# Reshaping a Nanobody Interface on Phosphopantetheine Adenylyltransferase

Target, phosphopantetheine adenylyltransferase: MKTVITYGTFDMFHIGHLKLLERAKELGDRLIVAVSSDELNKVKGKKVIIPYDQRAKIVESIKFVDMVIPEDNWEQKIKDVKDNNVDIFVMGDDWEGKFDFLKEHCEVVYLSRTKNVSTTQFKNSAESIIKLLEQMVKELE

Starting binder, a nanobody, numbered sequentially along the chain: DVQLQASGGGSVQAGGSLRLSCVASQNLESFYALGWYRQVPGSQRERVALIVKKNRFYAGSVEGRFTISRDNAKNSIYLQMNNLKPEDSAVYYCRARSGEIYWGQGTQVTVSS

Modelled complex:
């Protein structure tokens, strides 16, 4: 049995997330997904719409995901790899090279992301709609 | 005890091609990761190409020029190196992983400009 791990926030889960998890699962037999806690995202200055409990439960429900663990800090990756007997560490290629220090413990691979689908794009569109609605309300006062 | 025997190194001019071969002493299907690494004196070994299941991964510096392949019947993995550059000069090592890591002996590749 070969274990794969990957990390992410997985806010507002979409097809790009699903394709990444499917490709990660294809590299092994068991996929562990570490989902960023609300506390970690606050420290990173990352705006997250869906709370950790819901994000983790959604990811846990995905056919390709065998286990979900929390990501509480940046330093836990070596410990997670050792504690879970991880064979392959996977990240998106926007992180290319940044986790190569893990190569002493497991195989490290970077996967290209699905273009034209992102939580950021959806958030920006929704924010634009919200701003327009707020403007309209102000004009009626 | 696993033995890997690498061969196919040599000297070529820039733009040339070489094919590296690595023969394993046991069935390739017993390994979950198969790869080629290279080392320039004074540097750490760097991964050039990797096979995991049906997937192949390449270092950015060699993508599109190098192709890793396997032949289970011959217990062999290969690295086809096309359009070679002086920067590709290194000692090349094959590597197999099943829980432990097994290294082949190095084969020197020298690319002259």
């Amino acid at each position: 049995m070969k274990t794969v791990i990957t990390y992410g926030t997985f806010d507002m889960f979409h097809i790009g997330h699903l394709k990444l998890l499917e490709r990660a699962k294809e590299l092994g037999d068991r996929l562990i997904v570490a989902v960023s806690s609300d506390e970690l995202n606050k420290v990173k200055g990352k705006k997250v719409i869906i709370p950790y409990d819901q994000r983790a439960k959604i990811v846990e429900s995905i056919k390709f995901v065998d286990m979900v663990i929390p990501e509480d800090n940046w330093e836990q990756k070596i410990k997670d790899v050792k504690d879970n007997n991880v064979d392959i560490f996977v990240m998106g290629d926007d992180w290319e090279g940044k986790f190569d220090f893990l190569k002493e413990h497991c195989e490290v691979v970077y996967l290209s992301r699905t273009k034209n689908v992102s939580t950021t794009q959806f958030k920006n569109s929704a924010e634009s709609i919200i701003k327009l609605l707020e403007q309209m309300v102000k004009e009626l006062e | 005890d696993v033995q890997l025997q690498a061969s196919g190194g040599g000297s070529v001019q820039a733009g040339g091609s070489l094919r590296l071969s690595c023969v394993a002493s046991q069935n390739l299907e017993s390994f979950y990761a198969l790869g080629w690494y290279r080392q320039v004196p004074g540097s750490q070994r760097e991964r050039v190409a990797l096979i995991v299941k049906k997937n192949r991964f390449y270092a950015g510096s060699v993508e599109g020029r190098f192709t890793i392949s396997r032949d289970n019947a011959k217990n062999s993995i290969y690295l086809q190196m096309n359009n070679l550059k002086p920067e590709d000069s290194a000692v090349y090592y094959c590597r197999a992983r099943s829980g432990e890591i097994y290294w082949g002996q190095g084969t020197q590749v020298t690319v002259s400009s």

Every binding effect described here is a computer prediction; none has been measured in a laboratory.

## 1. Trial 1: Y32->F + V52->A

Two binder positions were changed in the starting design. Y32, in CDR1, lay against target residues K2, D87 and I88, while V52, in CDR2, touched L27 of the target. Variant Y32->F + V52->A was predicted to be affinity-lowering, so the starting design remained the running best. No reliable model of the new contacts was available. One plausible reason is that alanine, smaller than valine, offered L27 less nonpolar surface, but the pair was not separated.

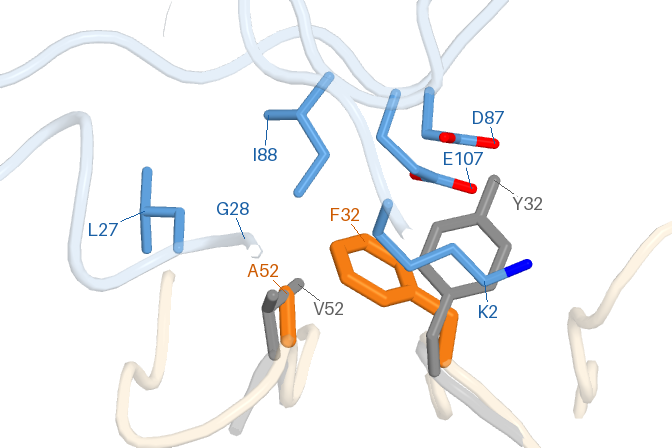
Y32->F and V52->A laid onto the earlier pose, with the old side chains in gray, the new ones in orange and target residues K2, L27, G28, D87, I88 and E107 in blue. Each close-up shows one of several predicted models, with close polar atoms joined by dashes; some don't hold up in repeat predictions, and the text doesn't count them.

## 2. Trial 2: Y32->D + V52->Y + K53->F

Position 32 was changed again, with two CDR2 neighbors. In the running best, Y32 touched K2, D87 and I88 of the target, and V52 touched L27. K53 lay along L27 and G28 and formed a salt bridge with D29. The binder bearing Y32->D + V52->Y + K53->F was predicted to engage the target less tightly than the running best did, and it was set aside. Its contacts could not be modelled with confidence. Phenylalanine carries no charge to pair with the target's D29, which may have contributed.

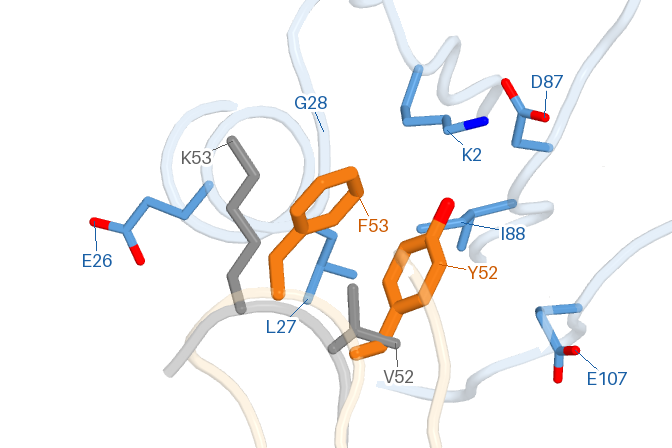
V52->Y and K53->F laid onto the earlier pose, with target residues K2, E26, L27, G28, D87, I88 and E107.

## 3. Trial 3: Y32->E + R95->N

This trial joined CDR1 to CDR3. Y32 made the contacts already described, and R95 formed a salt bridge with the target's E107. With Y32->E + R95->N, the predicted affinity of the binder for the target fell, and the starting design stayed in place. The new side chains could not be placed reliably. Asparagine is uncharged and cannot replace arginine's salt bridge, a likely part of the loss, although the effect of Y32->E was not isolated.

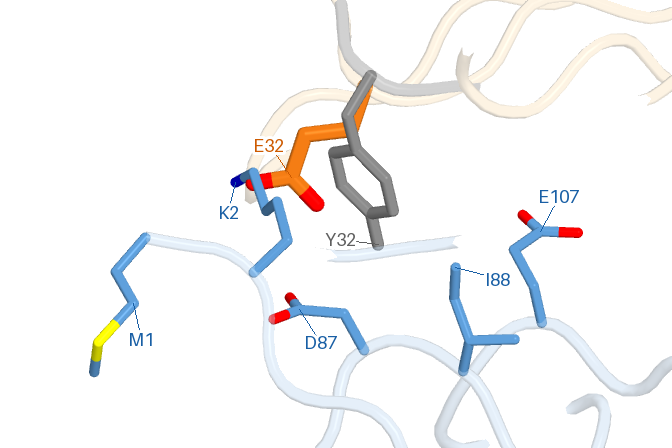
Y32->E laid onto the earlier pose, with target residues M1, K2, D87, I88 and E107.

## 4. Trial 4: Y32->F + N55->F + R95->K

Y32 again lay against K2, D87 and I88, N55 touched only L27, and R95 paired with E107, all on the target. Variant Y32->F + N55->F + R95->K was predicted to be strongly affinity-enhancing, and all three substitutions were carried forward.

In the new model, F32 kept its predecessor's contacts and added E107. F55 reached R23, E26, L27 and L111, and K95 preserved the salt bridge with E107. Nearby, K53 gained a hydrogen bond to the backbone of G28, and K54 a salt bridge with E26. The larger nonpolar surface of F55 probably helped, but the three substitutions cannot be credited separately.

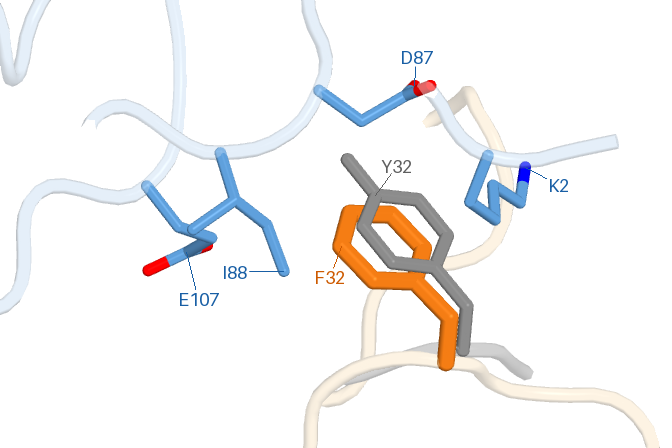
Y32->F, with target residues K2, D87, I88 and E107.

## 5. Trial 5: R97->Y + S98->N

Both substitutions fell in CDR3. R97 lay against the target's E107 and formed a salt bridge with it; S98 used its own backbone to hydrogen-bond to K2 of the target. The binder bearing R97->Y + S98->N was predicted to engage the target far less tightly than the running best did, and neither change was kept. The model gave no dependable contacts. Tyrosine lacks the positive charge that arginine offered E107, a reasonable though untested explanation.

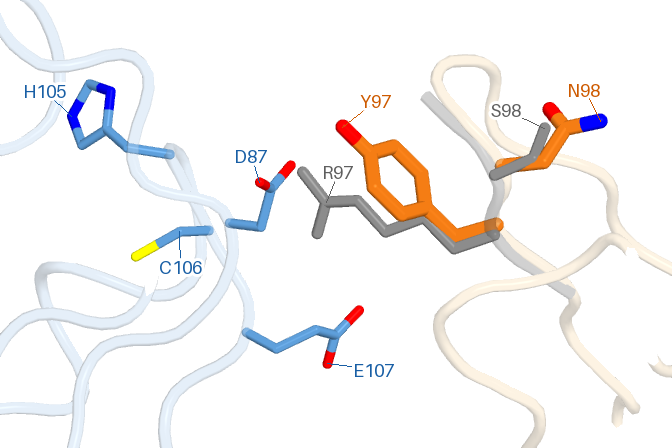
R97->Y and S98->N laid onto the earlier pose, with target residues D87, H105, C106 and E107.

## 6. Trial 6: V52->W + K54->N

In the running best, V52 touched L27 and I88 of the target, and K54 formed a salt bridge with E26. With V52->W + K54->N, the predicted affinity of the binder for the target fell sharply, and the running best was unchanged. The variant's contacts remained unresolved. Asparagine could not supply the positive charge facing E26, which may explain part of the drop; the contribution of the much larger tryptophan is unknown.

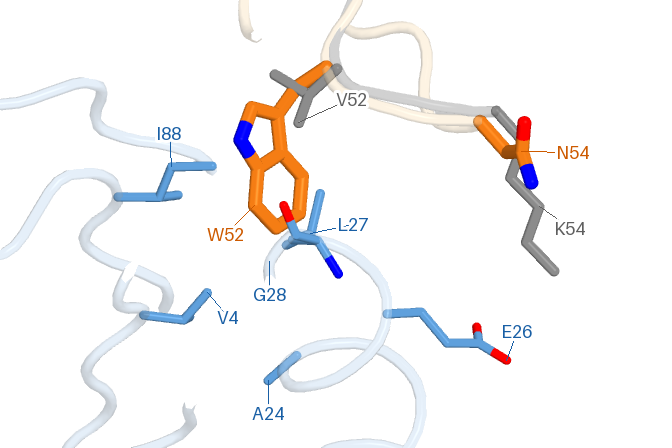
V52->W and K54->N laid onto the earlier pose, with target residues V4, A24, E26, L27, G28 and I88.

## 7. Trial 7: F32->L + K53->Q

F32 touched K2, D87, I88 and E107 of the target. K53 lay against L27, hydrogen-bonded to the backbone of G28 and formed a salt bridge with D29. Variant F32->L + K53->Q was predicted to be strongly affinity-lowering, and it was not carried forward. No trustworthy contacts were modelled. Glutamine is polar but uncharged, so the loss of the salt bridge with D29 is a likely factor. Leucine also removed an aromatic ring, and the trial does not separate the two.

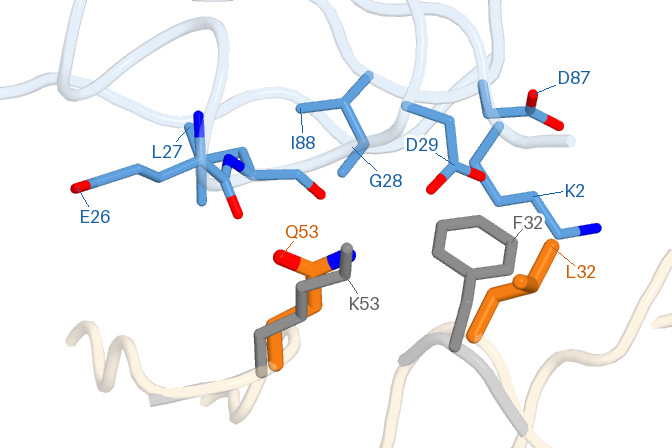
F32->L and K53->Q laid onto the earlier pose, with target residues K2, E26, L27, G28, D29, D87 and I88.

## 8. Trial 8: G99->N + E100->P

These CDR3 positions had no lasting contact with the target in the running best. The binder bearing G99->N + E100->P was predicted to engage the target more tightly than the running best did, and both substitutions were carried forward. N99 made only slight contact with the target's K2 and D87, P100 made none that lasted, and V52 no longer touched I88. These contacts do not account for the gain.

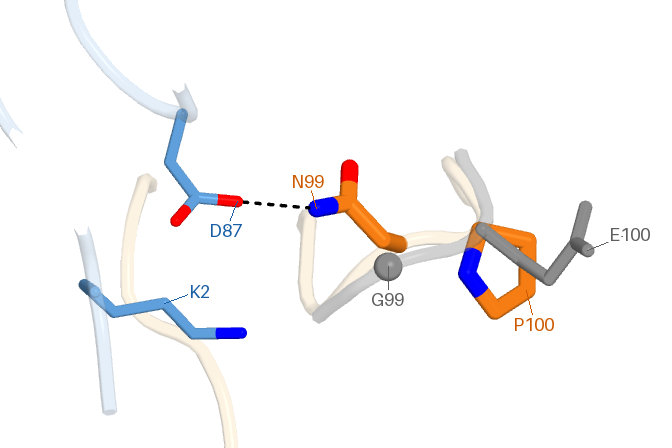
G99->N and E100->P, with target residues K2 and D87.

## 9. Trial 9: F32->E + F55->W

F32 touched K2, D87, I88 and E107 of the target, while F55 covered R23, E26, L27 and L111. With F32->E + F55->W, the predicted affinity of the binder for the target fell sharply, and the running best stood.

The binder also settled in a different pose. E32 now formed a salt bridge with R23. W55 lay against E107, V109 and Y110, with hydrogen bonds to E107 and to the backbone of V108. These new contacts evidently did not compensate in the prediction. Replacing a nonpolar ring with a charged side chain at position 32 may have disfavored the old pose, but F55->W could equally have contributed.

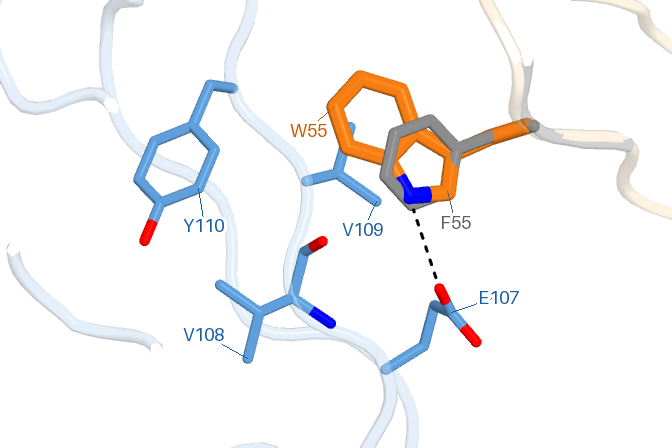
F55->W in the new pose, with the old binder laid over it and target residues E107, V108, V109 and Y110.

## 10. Trial 10: F32->Y + A33->N + R97->N

F32 held its four target contacts, A33 touched E107, and R97 lay against C106 and E107 while forming a salt bridge with E107. Variant F32->Y + A33->N + R97->N was predicted to be strongly affinity-lowering, so nothing was kept.

Y32 still touched K2 and I88 and gained a hydrogen bond to the backbone of L27, but N33 made only slight contact with E107, and N97 made no lasting contact. Elsewhere, K53 lost its hydrogen bond to the backbone of G28. The missing charge at position 97 is the clearest candidate, though not an isolated cause.

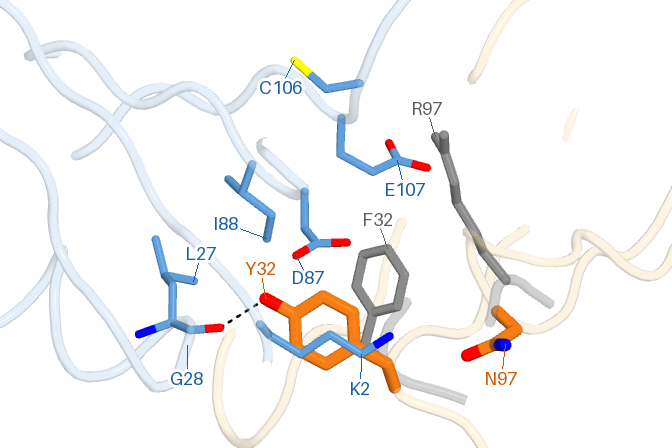
F32->Y and R97->N, with target residues K2, L27, G28, D87, I88, C106 and E107.

## 11. Trial 11: V52->P + R97->Y

V52 touched the target's L27, and R97 made its contacts with C106 and E107, including the salt bridge. The binder bearing V52->P + R97->Y was predicted to engage the target far less tightly than the running best did, and it was dropped. Its interface could not be modelled reliably. As tyrosine is not positively charged, it could not have kept the salt bridge with E107; the share due to proline is unclear.

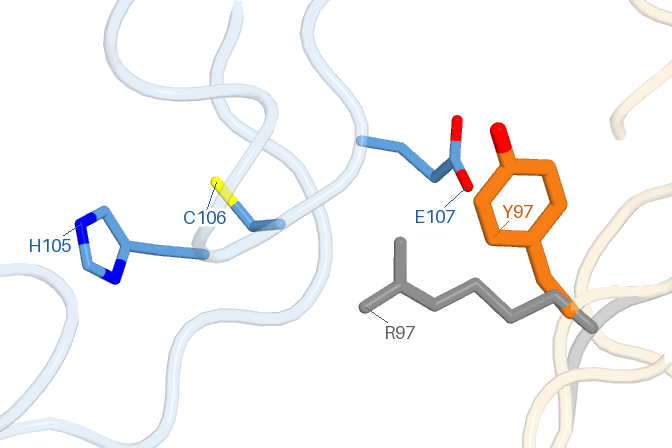
R97->Y laid onto the earlier pose, with target residues H105, C106 and E107.

## 12. Trial 12: A33->N + L50->M + F57->Y

A33 touched the target's E107, L50 made slight contact with E107 and V109, and F57 lay against L27, V109 and L111. With A33->N + L50->M + F57->Y, the predicted affinity of the binder for the target fell sharply, and the running best was retained. No new contacts could be assigned with confidence. Tyrosine adds a polar hydroxyl where phenylalanine met nonpolar target side chains, a possible cost that this triple change cannot isolate.

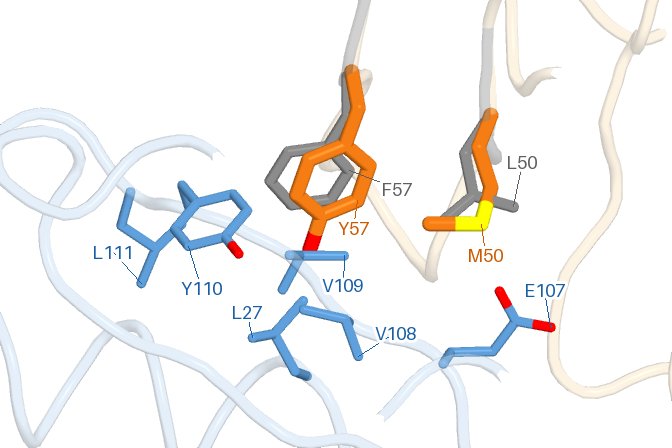
L50->M and F57->Y laid onto the earlier pose, with target residues L27, E107, V108, V109, Y110 and L111.

## 13. Trial 13: K53->I + N99->L

K53 touched L27, hydrogen-bonded to the backbone of G28 and paired with D29, all on the target; N99 made slight contact with K2 and D87. Variant K53->I + N99->L was predicted to be strongly affinity-lowering, and neither substitution was adopted. The model left the new contacts uncertain. Isoleucine can offer nonpolar surface but neither a charge for D29 nor a side-chain hydrogen bond, which probably mattered.

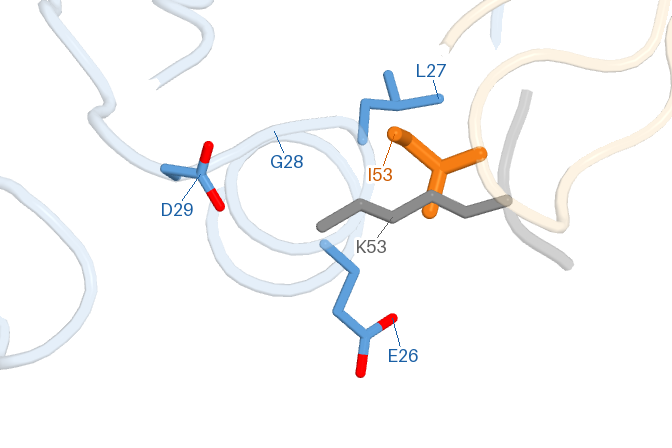
K53->I laid onto the earlier pose, with target residues E26, L27, G28 and D29.

## 14. Trial 14: K54->R + F55->H

K54 formed a salt bridge with the target's E26, beside F55 and its contacts with R23, E26, L27 and L111. The binder bearing K54->R + F55->H was predicted to engage the target far less tightly than the running best did, and the running best remained. R54 made no lasting contact. H55 hydrogen-bonded to E26 and touched L27, but lost R23 and L111. Histidine's smaller, more polar ring may suit this partly nonpolar patch less well, although the lost salt bridge at position 54 could also have counted.

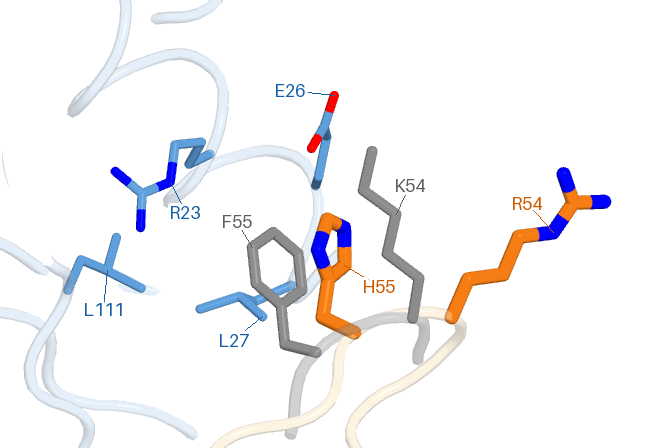
K54->R and F55->H, with target residues R23, E26, L27 and L111.

## 15. Trial 15: F55->P + F57->Y

Two CDR2 phenylalanines were replaced: F55, touching R23, E26, L27 and L111 of the target, and F57, touching L27, V109 and L111. With F55->P + F57->Y, the predicted affinity of the binder for the target fell sharply, and both phenylalanines stayed. The variant's contacts were not reliably resolved. Proline is smaller and has no aromatic ring, so it probably covered less of the target, but F57->Y was not tested apart from it.

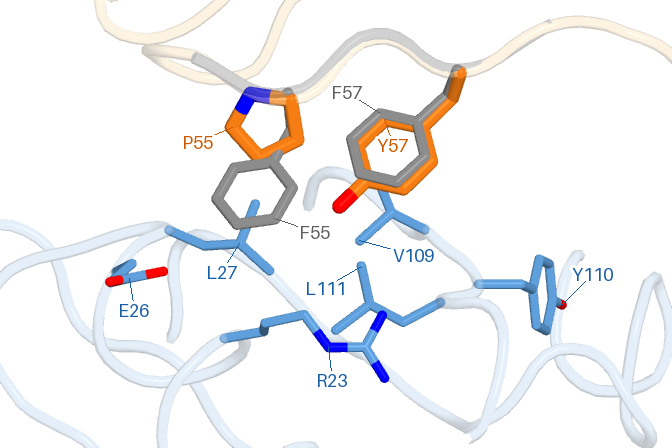
F55->P and F57->Y laid onto the earlier pose, with target residues R23, E26, L27, V109, Y110 and L111.

## 16. Trial 16: V52->I + K54->R

V52 touched the target's L27, and K54 formed a salt bridge with E26. Variant V52->I + K54->R was predicted to be affinity-enhancing, and both substitutions were carried forward. I52 touched I88 as well as L27, and R54 kept the salt bridge with E26. Isoleucine's slightly larger nonpolar side chain may have helped, while the charge at position 54 was conserved; the two effects were not separated.

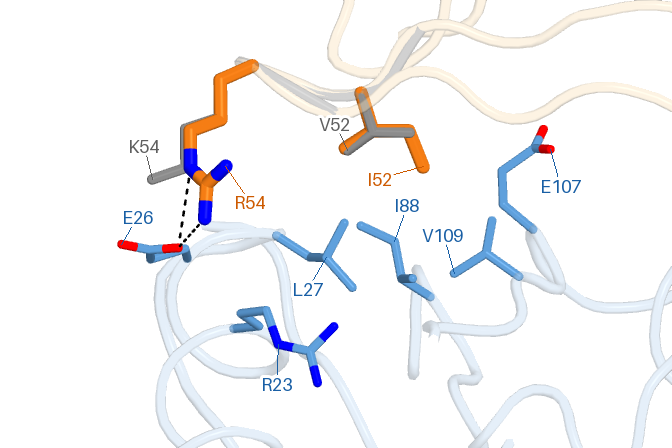
V52->I and K54->R, with target residues R23, E26, L27, I88, E107 and V109.

## 17. Trial 17: L50->Y + F55->H + N99->E

L50 made slight contact with E107 and V109 of the target, F55 covered R23, E26, L27 and L111, and N99 lightly touched K2 and D87. The binder bearing L50->Y + F55->H + N99->E was predicted to engage the target far less tightly than the running best did, and none of the three was kept. No dependable contacts emerged. The exchange of phenylalanine for smaller, more polar histidine may again have weakened the nonpolar contacts, but three changes together leave the cause open.

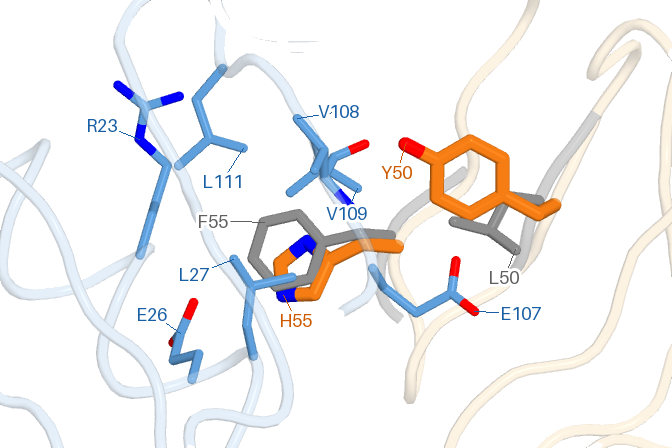
L50->Y and F55->H laid onto the earlier pose, with target residues R23, E26, L27, E107, V108, V109 and L111.

## The Overall Best Design

The best design was the one reached in trial 16. It carried Y32->F, V52->I, K54->R, N55->F, R95->K, G99->N and E100->P, and its predicted affinity was far better than that of the starting design.

Final binder: DVQLQASGGGSVQAGGSLRLSCVASQNLESFFALGWYRQVPGSQRERVALIIKRFRFYAGSVEGRFTISRDNAKNSIYLQMNNLKPEDSAVYYCKARSNPIYWGQGTQVTVSS

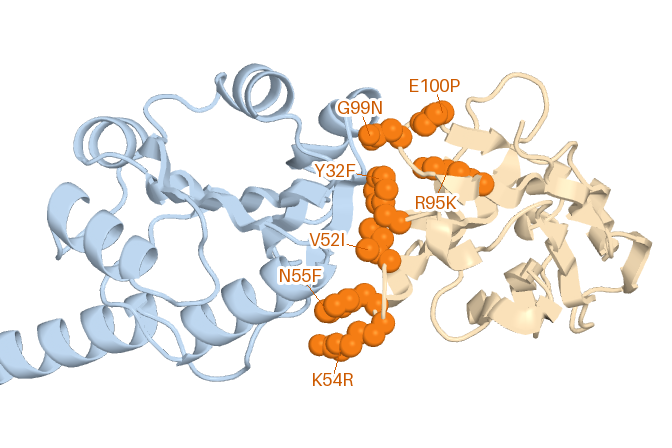
The whole final complex, with the target in pale blue, the binder in pale orange and the side chains that differ from the start as orange spheres.

## What This Target Wants from a Binder

The predictions favor a nonpolar core flanked by positive charges. In the binder's CDR2, F55 and F57 cover a target patch that includes L27 and L111. Tryptophan, histidine and proline at position 55, and tyrosine at 57, appeared only in variants that lost. Position 52 seems to want a mid-sized, branched nonpolar side chain: valine served and isoleucine was carried forward, whereas alanine, tyrosine, tryptophan and proline all came in losing combinations.

At position 32, an aromatic side chain is favored against K2, D87 and I88. Phenylalanine is in the best design, but its advantage over tyrosine was never isolated. Aspartate, glutamate and leucine fared poorly in company with other changes.

The positive charges answer acidic target residues: K53 faces D29, R54 faces E26, and K95 and R97 face E107. Lysine and arginine both worked at positions 54 and 95. Every uncharged replacement tried at these four positions accompanied a predicted loss, so removing these charges is best avoided.

Other lessons are weaker. The small A33 and the nonpolar L50 are safest left alone, as is S98, whose backbone hydrogen-bonds to K2. N99 and P100 arrived together with a predicted gain that their contacts do not explain. Because nearly all these substitutions were tested in groups, each preference is a guide for the next design, not a settled rule.